Target, the molybdopterin cofactor biosynthesis C (MoaC) domain-containing protein from Pseudomonadota: MSLTHFKNKNKDVEMVDISKKNKSSRIAEAESFIKISHDLYKILLEDEKLFNNLCHTAKIAGILAAKNTSSQIPLTHHVPLDHVTINFILKNKCYIYLKSSIKTKYATGLEIEALNCISTAAITIFDMLKSYKKEIIIENIKLIKKRGGKNNIG

Starting design, a 64-residue minibinder: SFEEFFEAADEIFPDDKLTVVYDEDGEPDELVYESVNVSYDDVLYLFGRLKQAHREDLERRRRQ

Co-folded model of the target and the binder:
């Protein structure tokens, strides 16, 4: 078994060749949790406009990150993004839950784009909330769905 | 300004929805933000507005 993009038992690096693959409809979804203090949770719960503004800003950052993934993760192909959404839930008295969903019609999947989207959105939320000087932990960045390629997840 | 950015974001994301979920006692418990797709051009526009709002805020603080 070798690493993705590696040949000759991990001795050579090459991008996966997709020149002969047919374009297909593909979806990828990723999630993360941001653990926050109970005090910060209450602040966000009681100020819906603040939470709404937080989500708008994180959405912008996440979508830009997804689009620019091939500039950041060197062995990824440039993939057109046909549909991008990011949902947020202030949840369980101590979390902001994030979930990205990205679709394309293309010869390769979007799993790295979905992960980069959610990671950047979470970092953006961290940055916006750090002035409250409460502990904030980004947790469990995970791919939860991948469809339309050879090996589906979720 | 940031207020102008947030107004612009509300206009470009009009179908994004924020919902309050209540507990058994009728008190707010969770917030749910559901987004819809948006064009990449609109995202770039909003990013530019946000950067401009940040520059204006820094300039205002420097004058105080």
């Amino acid at each position: 078994m070798s690493l993705t993009h590696f040949k000759n038992k991990n001795k050579d690096v090459e991008m996966v060749d997709i020149s002969k693959k047919n374009k297909s409809s593909r979806i990828a979804e990723a999630e993360s949790f941001i653990k926050i203090s109970h005090d910060l949770y209450k602040i966000l719960l009681e100020d819906e406009k603040l939470f709404n503004n937080l989500c708008h800003t994180a959405k912008i950052a996440g979508i830009l990150a997804a689009k620019n993934t091939s500039s950041q993760i060197p062995l990824t192909h440039h993939v057109p993004l046909d549909h991008v959404t990011i949902n947020f839930i202030l949840k369980n008295k101590c979390y902001i839950y994030l979930k990205s969903s990205i679709k394309t019609k293309y010869a390769t999947g979007l799993e790295i784009e979905a992960l980069n989207c959610i990671s950047t959105a979470a970092i953006t939320i961290f940055d916006m909330l750090k002035s409250y000087k409460k502990e904030i932990i980004i947790e469990n960045i995970k791919l939860i769905k991948k469809r339309g390629g050879k090996n589906n997840i979720g | 300004s940031f207020e102008e950015f947030f107004e612009a974001a509300d206009e470009i994301f009009p179908d994004d929805k924020l919902t309050v979920v209540y507990d058994e006692d009728g008190e707010p418990d969770e917030l749910v933000y559901e987004s819809v797709n948006v064009s990449y051009d609109d995202v770039l526009y909003l990013f530019g507005r946000l950067k401009q709002a940040h520059r204006e805020d820094l300039e205002r603080r420097r004058r105080q």

The site comprised a helical face of the target, including F51, H56, K59, I60 and L64, and the neighboring strand from D82 to K91. The binder laid two helices against that face and paired its second strand with target F88 and L90. All structures and binding outcomes here were computed, not measured. Each design was built on the best so far, called the reference, and substitutions always refer to the binder.

The first design was F6L+A9R+V20M+F47Y. F6 had rested on target N53, A9 on H56 and F47 on I60 and L64, while V20 grazed E48. Predicted affinity fell. R9 added hydrogen bonds to target N53 and H56, but L6 nearly lost N53. Y47 kept its partners, though its hydroxyl may have suited those hydrocarbon side chains poorly.

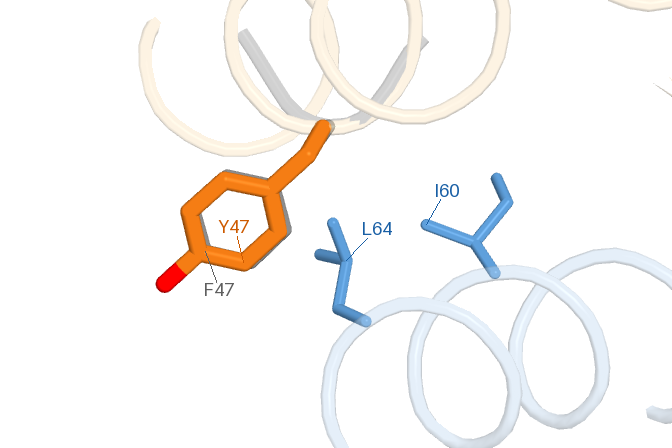
F47Y beside target I60 and L64, with the old side chain gray, the new one orange and target residues blue. In every panel, a dashed line is a polar contact in that particular model; the text counts only contacts that most of the models share.

Next came D10Y+Y33V+E34Q+V43M. Y33 had lain against target C55, H56 and F88, hydrogen-bonding to H56, and V43 against I60, I63 and L64. D10 and E34 made only glancing contact. The substitutions appeared to compromise predicted binding severely, and no reliable pose emerged. Valine was probably too short to replace the tyrosine ring, though M43 may also have crowded its site.

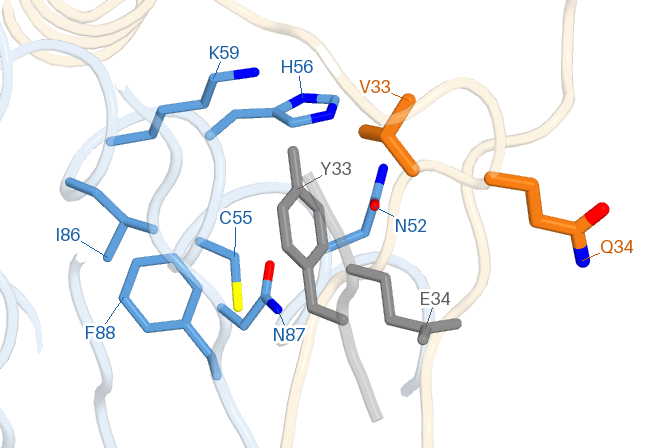
Y33V+E34Q laid onto the reference pose, near target C55, H56, N87 and F88.

A9V+E30P+F47L revisited positions 9 and 47 and replaced E30, which touched target L90 and K91 and bonded to the N92 backbone. A large impairment was predicted. P30 lost that bond, and L47 lost target I60. Proline, lacking a backbone NH, may also have distorted the pairing strand.

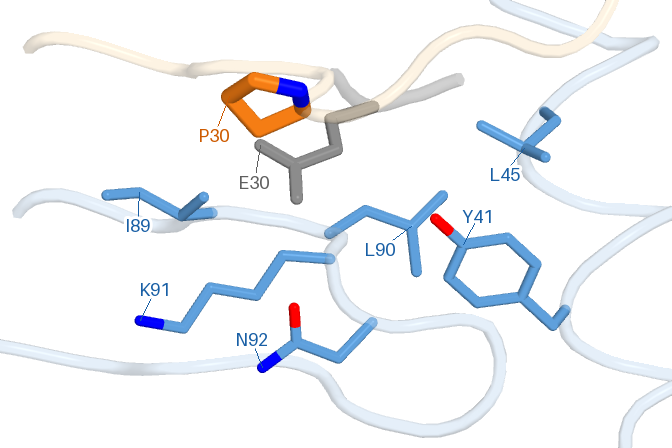
E30P with target I89, L90, K91 and N92.

In F6R+Y40L+F47N+G48P, all but the first substitution fell in the second helix, where Y40 had covered target L64 and K67 and G48 had no lasting contact. The mutant was expected to bind far less avidly than the reference. L40 lost target L64, and R6 only brushed N53. Polar N47 against a greasy surface and a helix-breaking proline were further plausible costs.

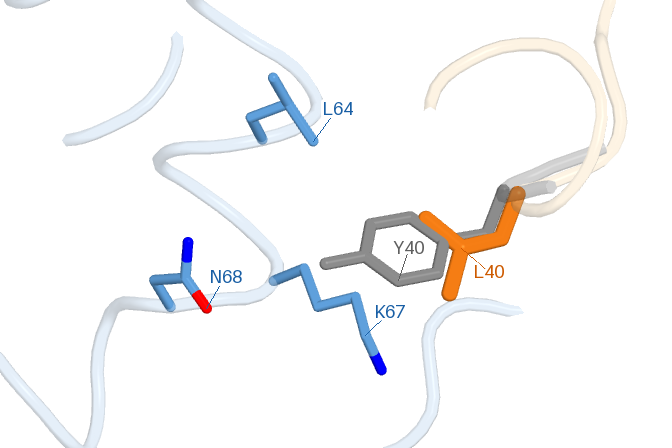
Y40L with target L64, K67 and N68.

F5A+V20T+F47A removed two rings that had lain on target I60 and put a hydroxyl near E48. Predicted binding surpassed that of the reference, and this design took its place. A5 left the interface and A47 barely reached it, while T20 hydrogen-bonded to target E48 and binder D10 to H56. Shedding bulk may have let the helices settle better, but no substitution was tested alone.

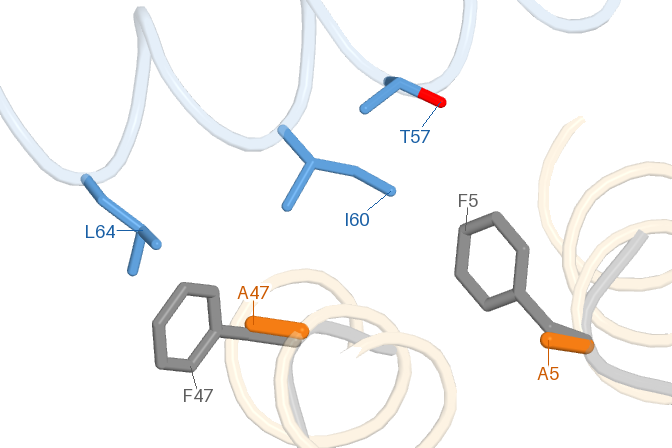
F5A+F47A with target T57, I60 and L64.

D10Y+Y40Q replaced D10, which now salt-bridged target K49 and bonded to N52 and H56, and Y40, on L64 and K67. Predicted affinity dropped. Y10 kept the N52 bond but lost the other two links, and Q40 touched only target K67. Losing either the charge or the ring's cover of L64 could have been responsible.

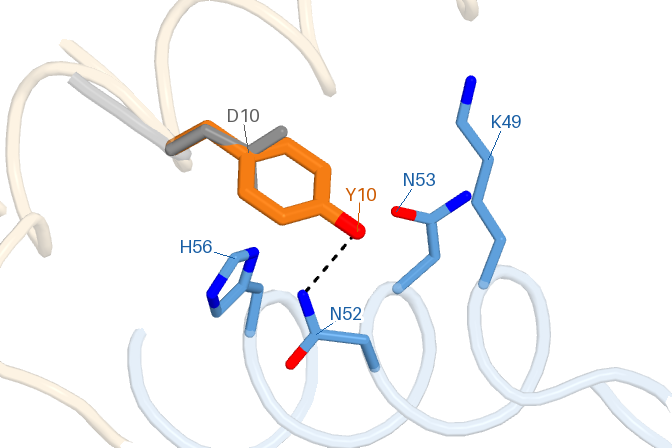
D10Y with target K49, N52, N53 and H56.

F6M+T20N+L44I altered residues that met target N53, bonded to E48 and skimmed L64, respectively. The set appeared neutral in the prediction and was not kept. N20 preserved the bond, M6 also reached target H56, and I44 sat more firmly on L64. The extra contact brought no evident gain.

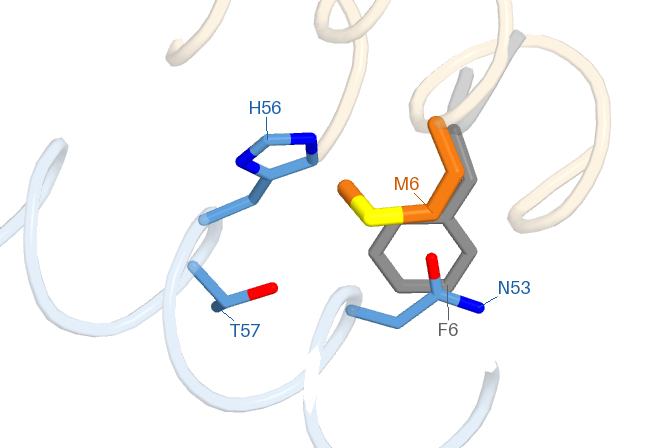
F6M with target N53, H56 and T57.

D10T+F13D+T20K changed the polar residues at 10 and 20 along with F13, whose ring spanned target H56, K59 and I60. Modelled binding was heavily impaired. D13 and K20 formed salt bridges with target K59 and E48, while T10 lost the aspartate's polar links. Exposed ion pairs probably repaid little of the lost aromatic packing.

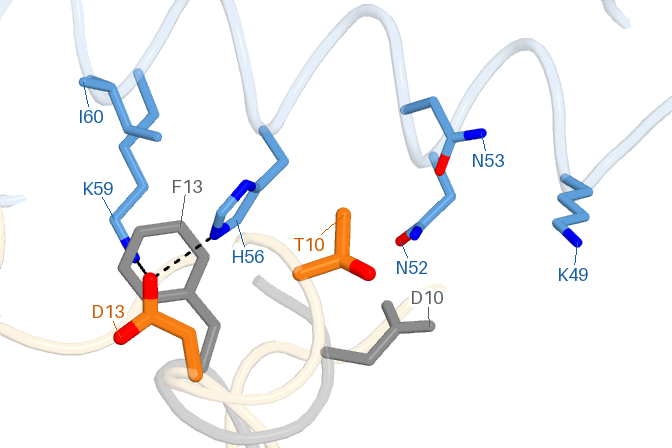
D10T+F13D with target K49, N52, H56, K59 and I60.

A9M+L31R+N37K+A47L enlarged both alanines, near target H56 and I60. It also replaced L31, nestled among target L45, E48, F51 and L90, and N37, which bonded to the V84 backbone. The mutant was expected to bind less avidly than the reference. R31 kept the strand pairing and salt-bridged target E48, but K37 lost the V84 bond. That loss, a charge among hydrophobic residues or renewed bulk at 47 could have explained the decline.

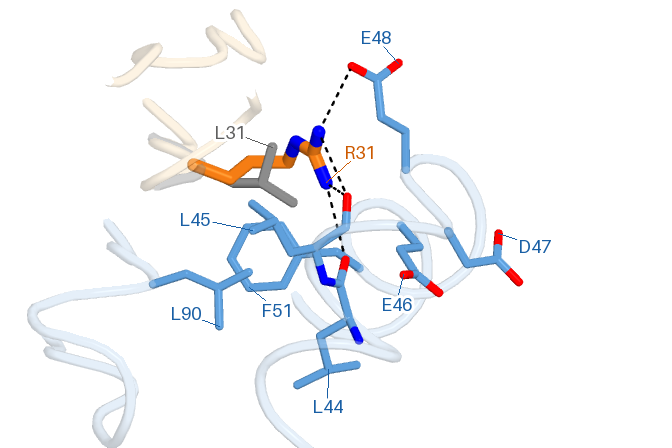
L31R with target L44, L45, E48, F51 and L90.

F6L+L31N+Y33E+N37Y replaced the residues on target N53 and V84, plus the two strand residues facing F51 and F88. Predicted binding trailed that of the reference by far, with no dependable pose. Polar side chains at 31 and 33 likely stripped the strand of its hydrophobic grip.

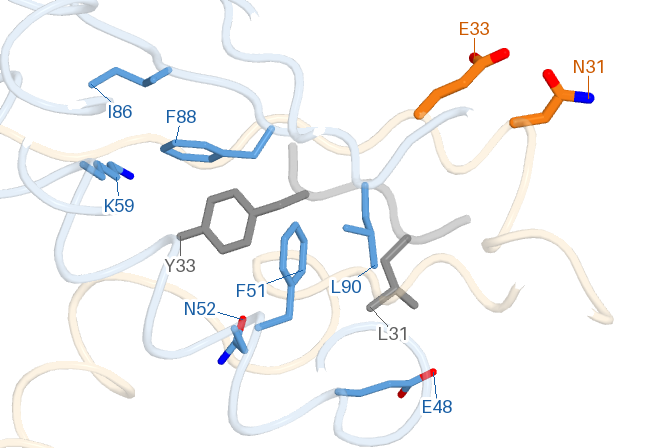
L31N+Y33E laid onto the reference pose, near target F51, F88 and L90.

F13Y+L31V+Y33W+V36E kept rings at 13 and 33, both beside target H56, shortened L31 on F51, and replaced V36, whose backbone bonded to K59. Predicted affinity fell sharply. Y13 retained only target K59, W33 bonded to N52 instead of H56, and E36 lost the backbone bond. Aromatic character alone did not seem sufficient around H56.

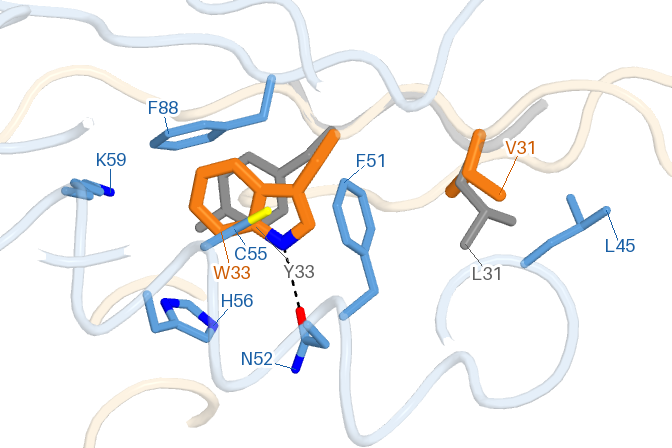
L31V+Y33W with target L45, F51, N52, H56 and F88.

In F6Y+E7A+E27D+S39P, only F6, on target N53, had been in steady contact. The combination appeared to boost predicted binding and became the reference. Y6 kept N53 and added a hydrogen bond to target T57, while binder Y40 gained I63. The hydroxyl may have helped, as may P39 by stiffening the approach to the second helix.

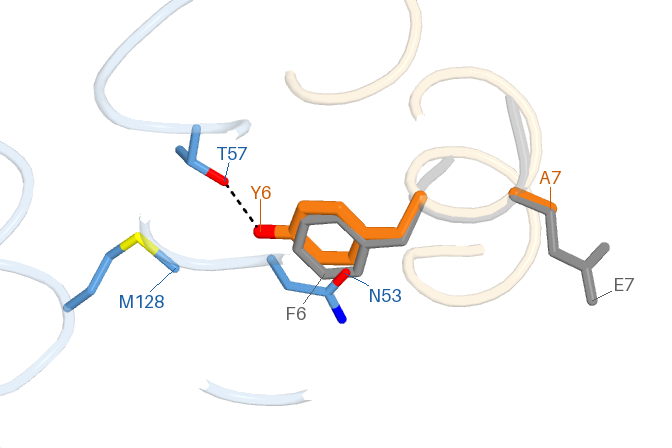
F6Y+E7A with target N53, T57 and M128.

L18Y+E30R+Y33M+Y40L changed L18, which lay on target E48, F51 and N52, and the residues facing K91, F88 and L64. A severe impairment was predicted, and the complex had no trustworthy pose. Removing two interface tyrosines at once was a likely cause.

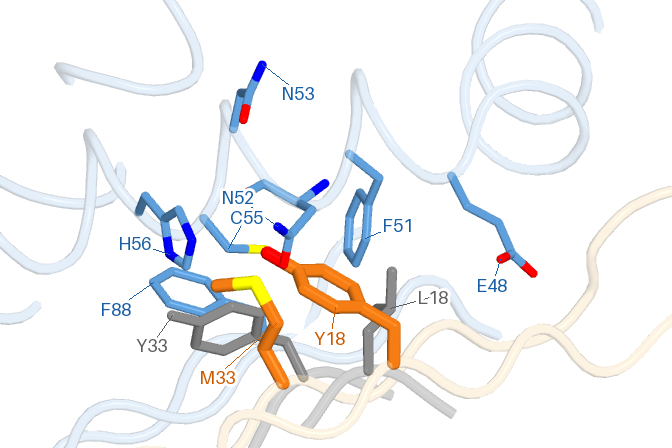
L18Y+Y33M laid onto the reference pose, near target E48, F51, H56 and F88.

F13E+E34D replaced the ring over target H56, K59 and I60 and shortened a residue that only grazed N87. The mutant was expected to bind much less avidly than the reference. E13 bonded to target H56 and K59 but left I60, and binder D10 lost its hydrogen bonds. With D34 still marginal, the missing phenyl ring was the likelier cause.

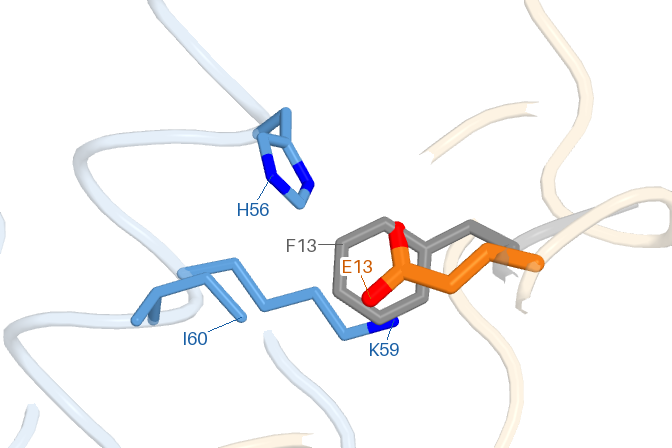
F13E with target H56, K59 and I60.

P14A+T20V replaced a loop proline with no lasting target contact and the threonine bonded to target E48. Predicted binding exceeded that of the reference, and both substitutions were carried forward. V20 gave up the bond and A14 made no steady contact, so the contacts did not explain the gain.

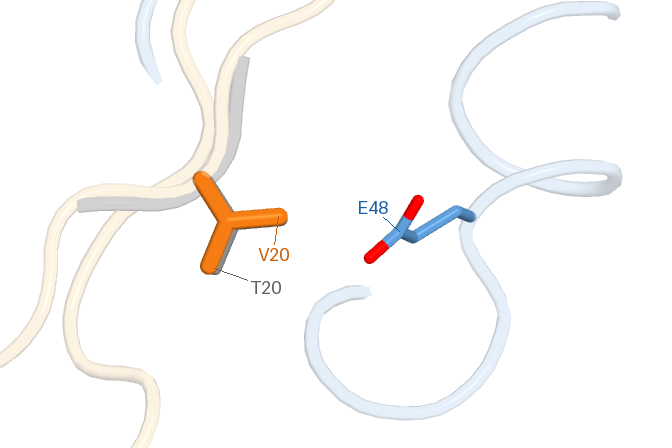
T20V with target E48.

L31F+Y33S+L44F altered the strand residues on target F51 and F88, and one that skimmed L64. Predicted affinity dropped steeply. F31 kept its partners and added target E48, and F44 stayed peripheral. S33 preserved the backbone pairing but lost target C55 and H56, suggesting that pairing could not compensate for the missing ring.

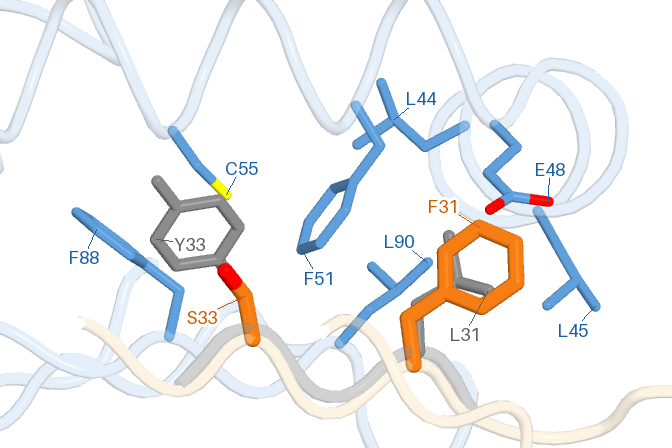
L31F+Y33S with target L45, F51, C55, F88 and L90.

L18V+V20M+V43S changed L18, on target E48 and F51, V20, near E48, and V43, on I60, I63 and L64. The set appeared to weaken predicted binding greatly. V18 traded its partners for target N52, M20 reached L45, and S43 held only I63. Both shortened residues probably left hydrophobic surface uncovered.

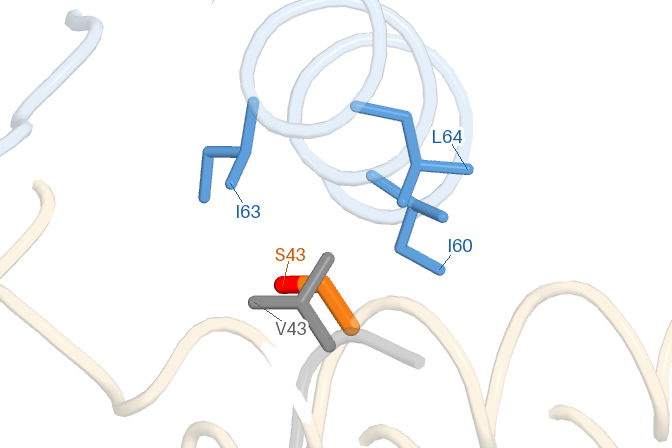
V43S with target I60, I63 and L64.

V20M+L44Y enlarged two residues at the fringes of target E48 and L64. No net effect was predicted, and the reference stood. M20 settled on target L45 and E48, while Y44 remained marginal. This tolerance pointed to L18V or V43S as the trouble in the preceding design.

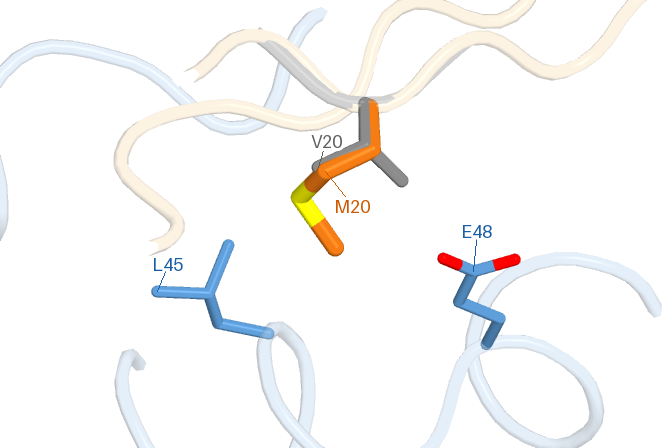
V20M with target L45 and E48.

Y6A+L31F replaced the tyrosine on target N53 and T57 and the leucine on L45, F51 and L90. The mutant was expected to bind about as well as the reference and was not adopted. A6 lost the T57 bond, and F31 again added target E48. Unless the effects cancelled, Y6 was dispensable and position 31 accepted a ring, which further implicated Y33S earlier.

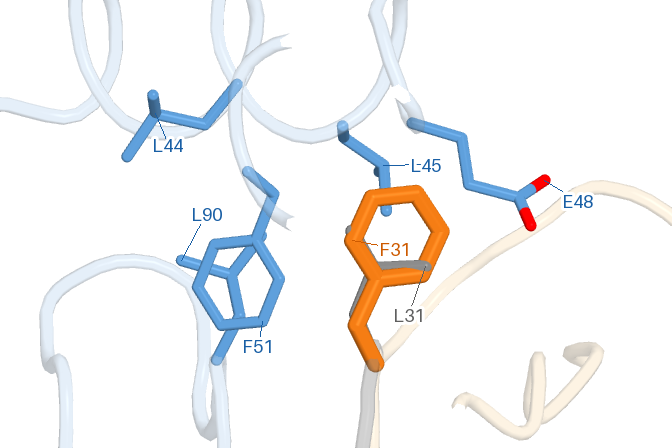
L31F with target L45, E48, F51 and L90.

The best design overall was the reference that emerged from P14A+T20V: SFEEAYAAADEIFADDKLTVVYDEDGDPDELVYESVNVPYDDVLYLAGRLKQAHREDLERRRRQ

It differed from the start by F5A+F6Y+E7A+P14A+E27D+S39P+F47A and was predicted to bind far better, with a confidently modelled interface.

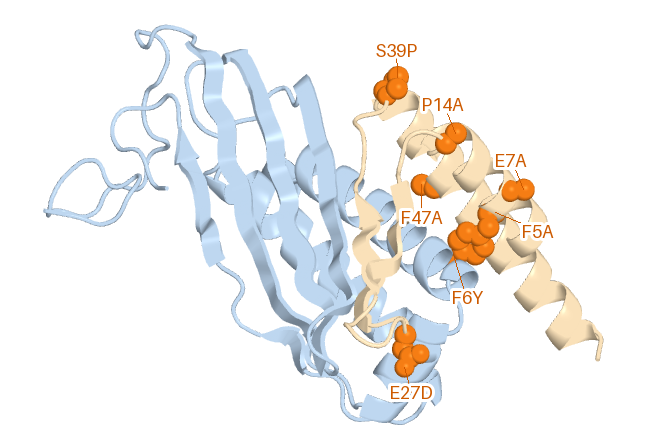
The final complex, with the target pale blue, the binder pale orange and side chains that differ from the start as orange spheres.

Although substitutions always came in groups, the predictions favored a consistent core: a strand paired with target F88 and L90, Y33 against target C55 and H56, and F13 across H56, K59 and I60. Every design replacing either ring fared far worse. They also favored leucine or phenylalanine at binder position 31 and L18 beside target F51, with Y40 and V43 covering I63 and L64. The best design kept polar D10, D16 and N37 for target N52, K59 and the V84 backbone, and had alanines at 5 and 47, while positions 6, 20 and 44 were comparatively permissive. The predictions argued against proline in the pairing strand or within the second helix, and against trading hydrophobic packing for salt bridges.